# Mutating a minibinder against a BetI-type repressor protein

The starting design is a helical minibinder of 77 residues that rests its first and third helices on a mostly helical surface. Its target is a Microbacteriaceae protein containing a BetI-type transcriptional repressor C-terminal domain. All structures and binding effects described here are computed, not measured.

Target sequence: MIAAHFPVWDGLVMAAVDRWNAERMQHVHPLMVSHGTVAFLRGIVRENVADPSLMRVLTALLNVAATPNHPMAPLLHHEWRKFHHVVMAGLEADIREGREPASMEPARGAEQLIALYEGLQMQSMVRPRMDLLEAFDRAITRLRAGWSHAYTAPVWDLS

Starting design: PTEQEILIARIEIQLDIVEAQAKKTGDKKALKQVEKIRKELEEVKNFKGSPEEKDKMFTKVLKEAVKFMVEFRLKNS

Binder helix 1 lies over target V8, W9, L12 and A15. Helix 3 sets L62, V66 and V70 against a nonpolar patch that includes target L12, A16 and V57. Around it, the binder forms salt bridges with target R19, E23, D51 and R56.

## K39->A

As for K39->A, the binder is predicted to bind about as well as before. This helix 2 position has no lasting contact with the target as either lysine or alanine. The starting design stays.

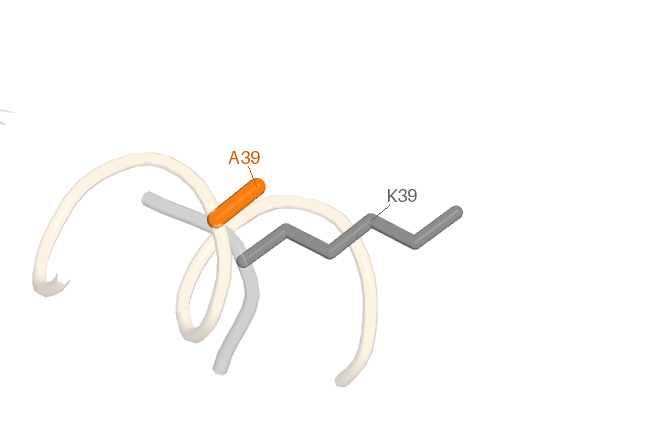
Binder K39->A, with the old side chain gray and the new one orange; target residues, blue in close-ups, are too distant to appear. Here and below, any dashes link polar atoms that lie close in one sampled model; only those that persist from model to model count as bonds in the text.

## V66->R

The modelled interaction between the target and the V66->R mutant suffers badly. Valine on helix 3 sits against target L12, V13 and A16, whereas the mutant cannot be placed reliably. A long, charged side chain probably cannot be buried in this nonpolar patch. Valine stays.

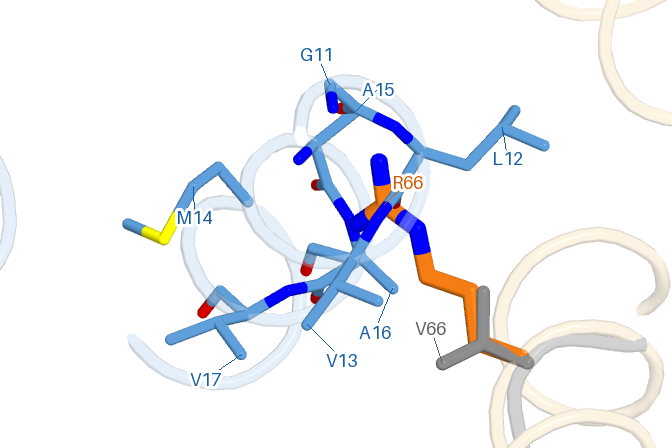
Binder V66->R, overlaid on the earlier pose, near target L12, V13 and A16.

## Q14->I

After Q14->I, the predicted affinity is about the same. Isoleucine on helix 1 covers target V8, W9 and L12, as glutamine does. Binder M69 replaces binder L7 against target L12, and binder V70 leaves target W9. Packing seems rearranged without being improved, and the mutation is dropped.

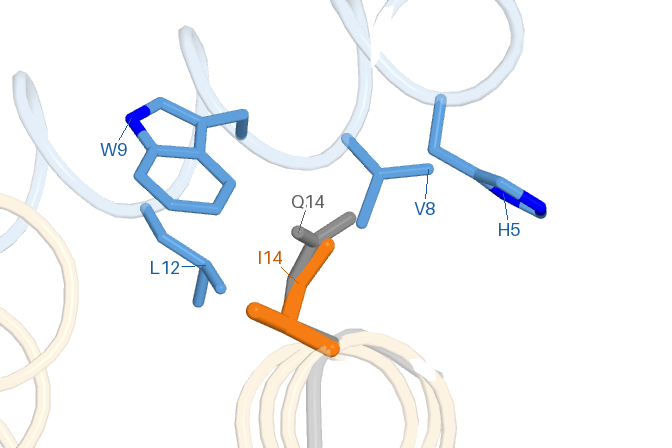
Binder Q14->I beside target V8, W9 and L12.

## F58->D

With F58->D, the binder is expected to bind worse. The helix 3 phenylalanine lies against target R19, which aspartate only grazes despite its complementary charge. Binder E3 also loses its salt bridge to that arginine, and binder L7 leaves target L12 and A15. Bulk here may help support helix 1. Phenylalanine stays.

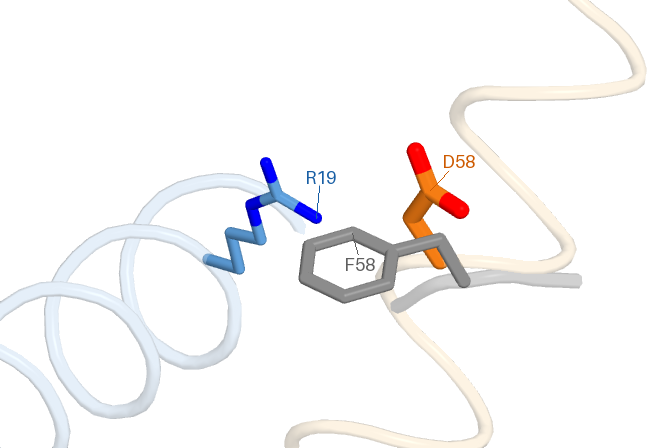
Binder F58->D beside target R19.

## V66->I

The computed interaction with the V66->I mutant is essentially unaffected. Isoleucine keeps valine's contacts with target L12, V13 and A16 and adds W9, while binder E71 loses its hydrogen bond to target S53. The site apparently accepts a slightly larger nonpolar group, but the mutation is not kept.

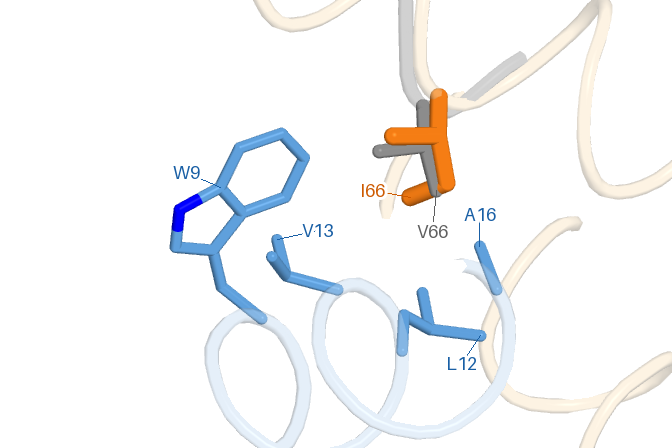
Binder V66->I among target W9, L12, V13 and A16.

## L62->K, K63->I and K67->M

After L62->K, K63->I and K67->M, the predicted affinity is far lower. Originally, binder L62 covers target A15 and A16, while the two lysines touch target W20 and pair with E23 and D51. The mutant has no dependable pose and is discarded. Burying a charge and removing salt bridges could both hurt, but these helix 3 mutations are not tested separately.

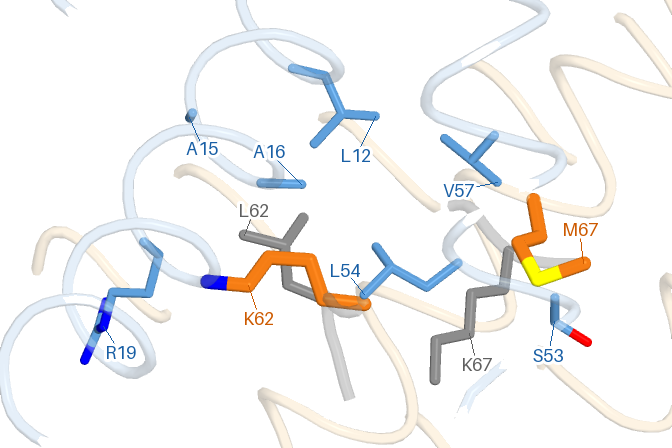
Binder K67->M and L62->K near target A15, A16, S53 and L54.

## R10->N and K63->F

As for R10->N with K63->F, the binder ends up binding better in the prediction. Asparagine on helix 1 retains arginine's contacts with target V8 and L12. On helix 3, phenylalanine gives up lysine's salt bridge to target E23 but nestles among A16, R19, W20, E23 and L54. Binder K67 also reaches target L54.

The ring's broader packing is a plausible cause, though neither mutation is isolated. Both are carried forward in the best design so far.

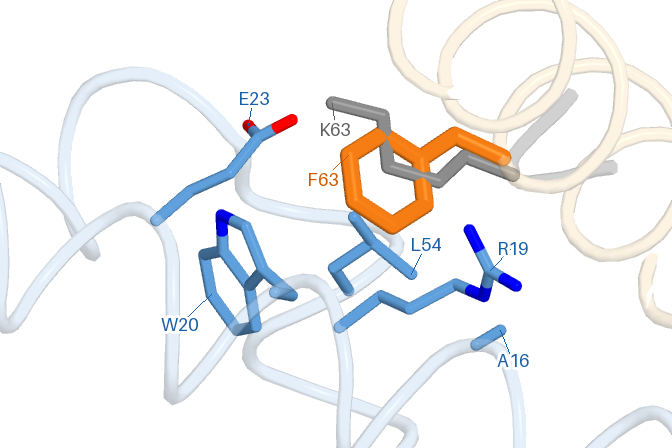
Binder K63->F among target A16, R19, W20, E23 and L54.

## Q14->E, Q33->M and L74->E

The modelled interaction between the target and the Q14->E, Q33->M, L74->E mutant benefits. Binder E14 lies against target V8, W9 and L12, like the similarly shaped glutamine. Position 33 on helix 2 makes no persistent contact before or after. Position 74 on helix 3, previously unengaged, gains a salt bridge to target R56.

That charge pair may help, but the credit cannot be assigned. All three mutations join the best design so far.

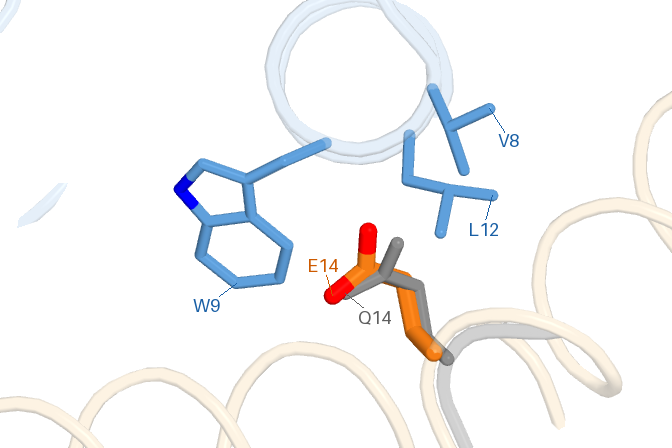
Binder Q14->E beside target V8, W9 and L12.

## F58->Y

After F58->Y, the computed affinity is far lower. The ring still rests on target R19, but binder E3 loses its salt bridge to that residue. The added hydroxyl may disturb this arrangement, although the contacts hardly explain so large a drop. Phenylalanine stays.

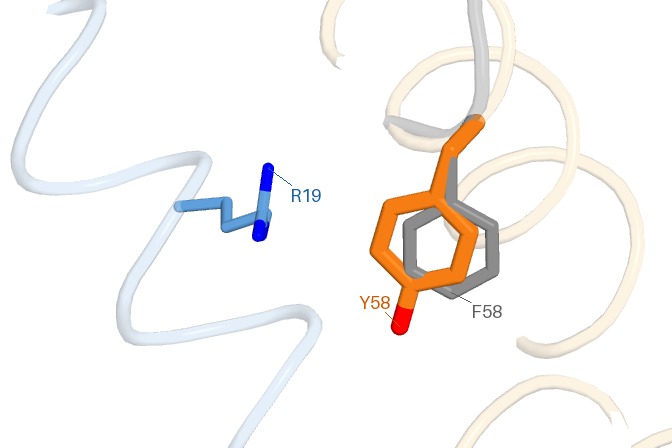
Binder F58->Y beside target R19.

## I11->Q and E14->K

With I11->Q and E14->K, the binder is predicted to bind far worse. Both helix 1 positions normally cover target L12, with binder E14 also meeting target V8 and W9. No trustworthy placement emerges for the mutant. Lost nonpolar surface, reversed charge or both could be responsible, and neither mutation is kept.

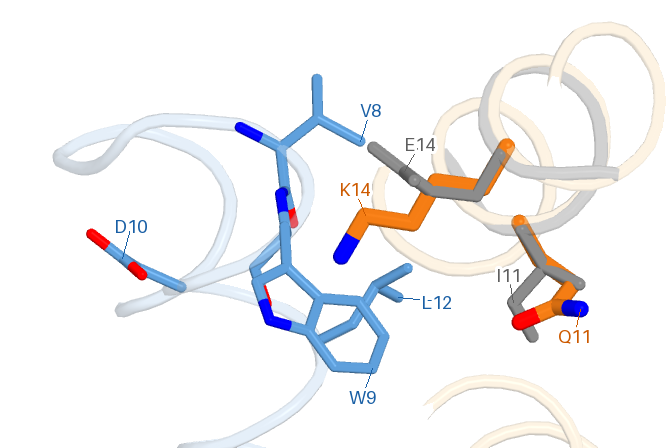
Binder E14->K and I11->Q, overlaid on the earlier pose, near target V8, W9, D10 and L12.

## E14->D

The predicted interaction with the E14->D mutant suffers. Aspartate leaves target V8, W9 and L12 and touches target F6 instead, which binder I17 now also reaches. Since the charge is unchanged, the shorter reach is the likely problem. Glutamate stays.

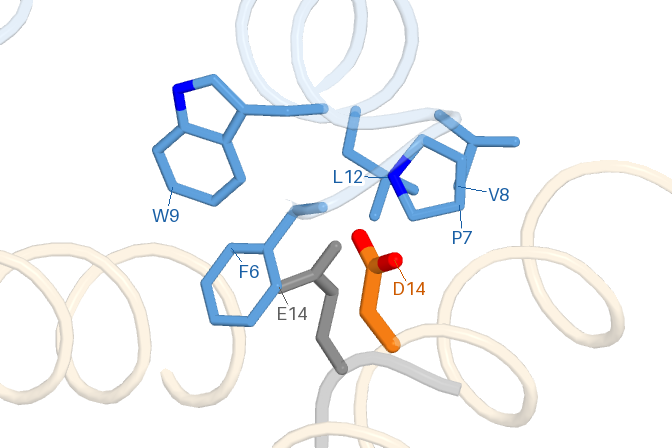
Binder E14->D near target F6, V8, W9 and L12.

## M69->V

After M69->V, the expected affinity is about the same. Either side chain on helix 3 touches target W9, suggesting that a smaller nonpolar group suffices. The best design so far retains methionine.

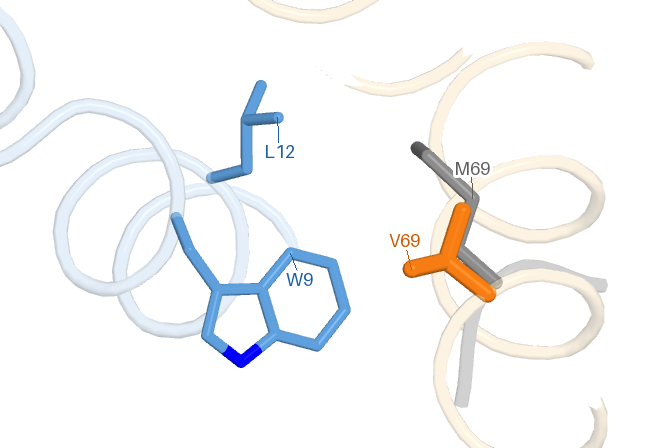
Binder M69->V beside target W9 and L12.

## F58->L

As for F58->L, modelled binding ends up about as good as before. Leucine lacks the ring's steady contact with target R19, and binder L7 leaves target A15, but the salt bridge from binder E3 survives. Aspartate and tyrosine both lose that bridge, so preserving it may matter more than touching the arginine directly. The mutation is not kept.

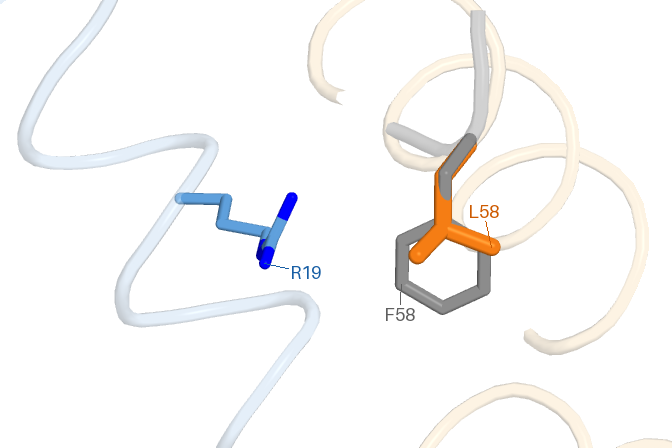
Binder F58->L near target R19.

## K67->G

The computed interaction with the K67->G mutant suffers greatly. Lysine pairs with target D51 and lies along S53 and L54, whereas glycine only brushes S53. Binder F63 also loses target L54. Besides removing these contacts, glycine may destabilize helix 3. Lysine stays.

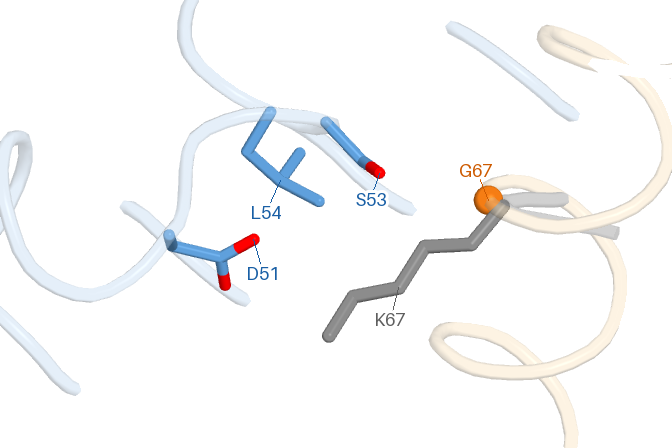
Binder K67->G near target D51, S53 and L54.

## E14->A and L62->F

After E14->A and L62->F, the predicted affinity is much lower. Alanine loses target V8 and scarcely reaches W9 and L12. Phenylalanine keeps leucine's contacts with target A15 and A16 and adds R19. Binder I17 and V18 gain target F6 and W9 respectively, while binder T59 and V70 lose their packing against target R19 and W9.

A shortened side chain on one helix and a bulkier one on the other may shift the fit, but neither can be blamed alone. Both are dropped.

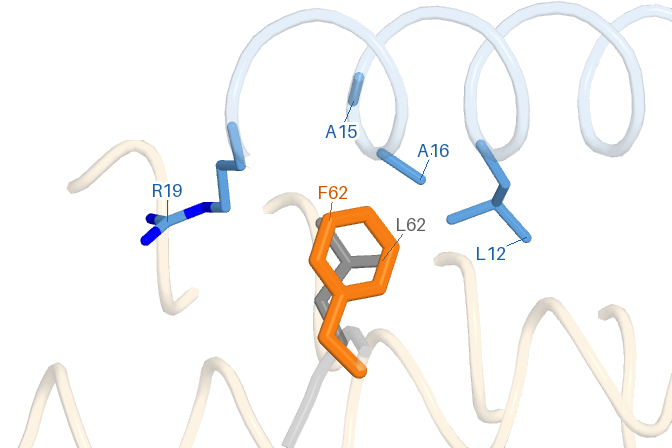
Binder L62->F beside target L12, A15, A16 and R19.

## V70->H

With V70->H, the binder is expected to bind better. Histidine on helix 3 preserves valine's contacts with target W9 and V57 and extends to R56, while binder V66 gains contact with target V13. A polar ring may suit this boundary between nonpolar and charged surface. The mutation is kept.

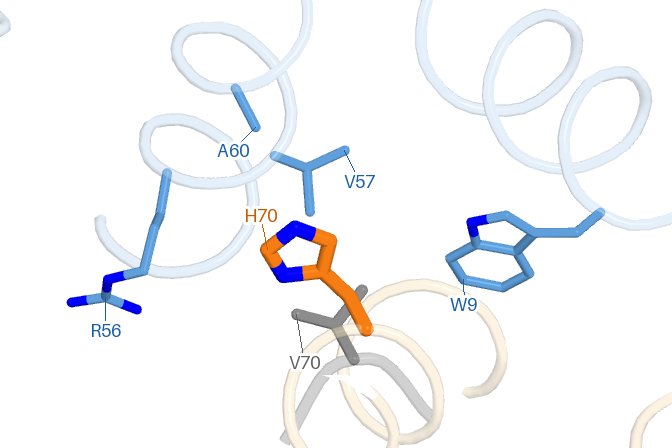
Binder V70->H among target W9, R56, V57 and A60.

## The final design and what the target wants

The overall best design carries R10->N, Q14->E, Q33->M, K63->F, V70->H and L74->E. It is predicted to bind far better than the start, with a confidently modelled interface.

Final design: PTEQEILIANIEIELDIVEAQAKKTGDKKALKMVEKIRKELEEVKNFKGSPEEKDKMFTKVLFEAVKFMHEFREKNS

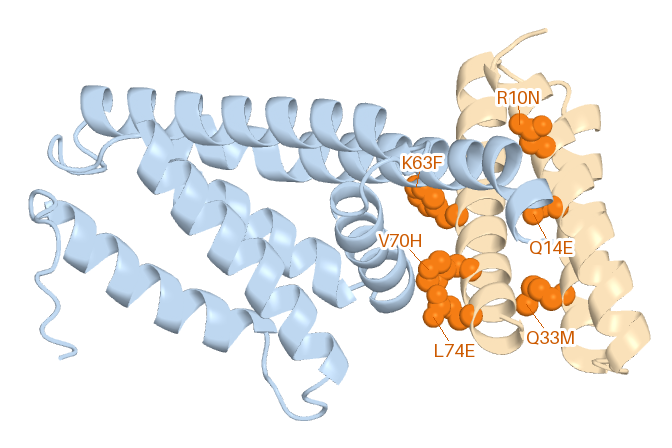
The final complex, with the target pale blue, the binder pale orange and side chains that differ from the start as orange spheres.

The predictions favor a nonpolar core, with binder I11, L62 and V66 covering target L12, V13, A15 and A16. Binder position 66 accepts valine or isoleucine, and 69 methionine or valine. Position 14 appears to need enough bulk to meet target V8, W9 and L12, which glutamate, glutamine and isoleucine provide.

Around that core, the favored binder has phenylalanine at 63 beside target W20, lysine at 67 paired with target D51, and histidine at 70 against target W9, R56 and V57. Binder E3, D55 and T59 hold target R19, with phenylalanine or leucine tolerated nearby at 58. Support for binder F63 and E74 comes only from combined mutations, and the E74 salt bridge is absent from the final interface.

The predictions disfavor arginine at binder position 66, glycine at 67, aspartate or tyrosine at 58, and aspartate at 14. They also disfavor the combinations that put glutamine at 11, or lysine or phenylalanine at 62, though the individual effects of those mutations remain unknown.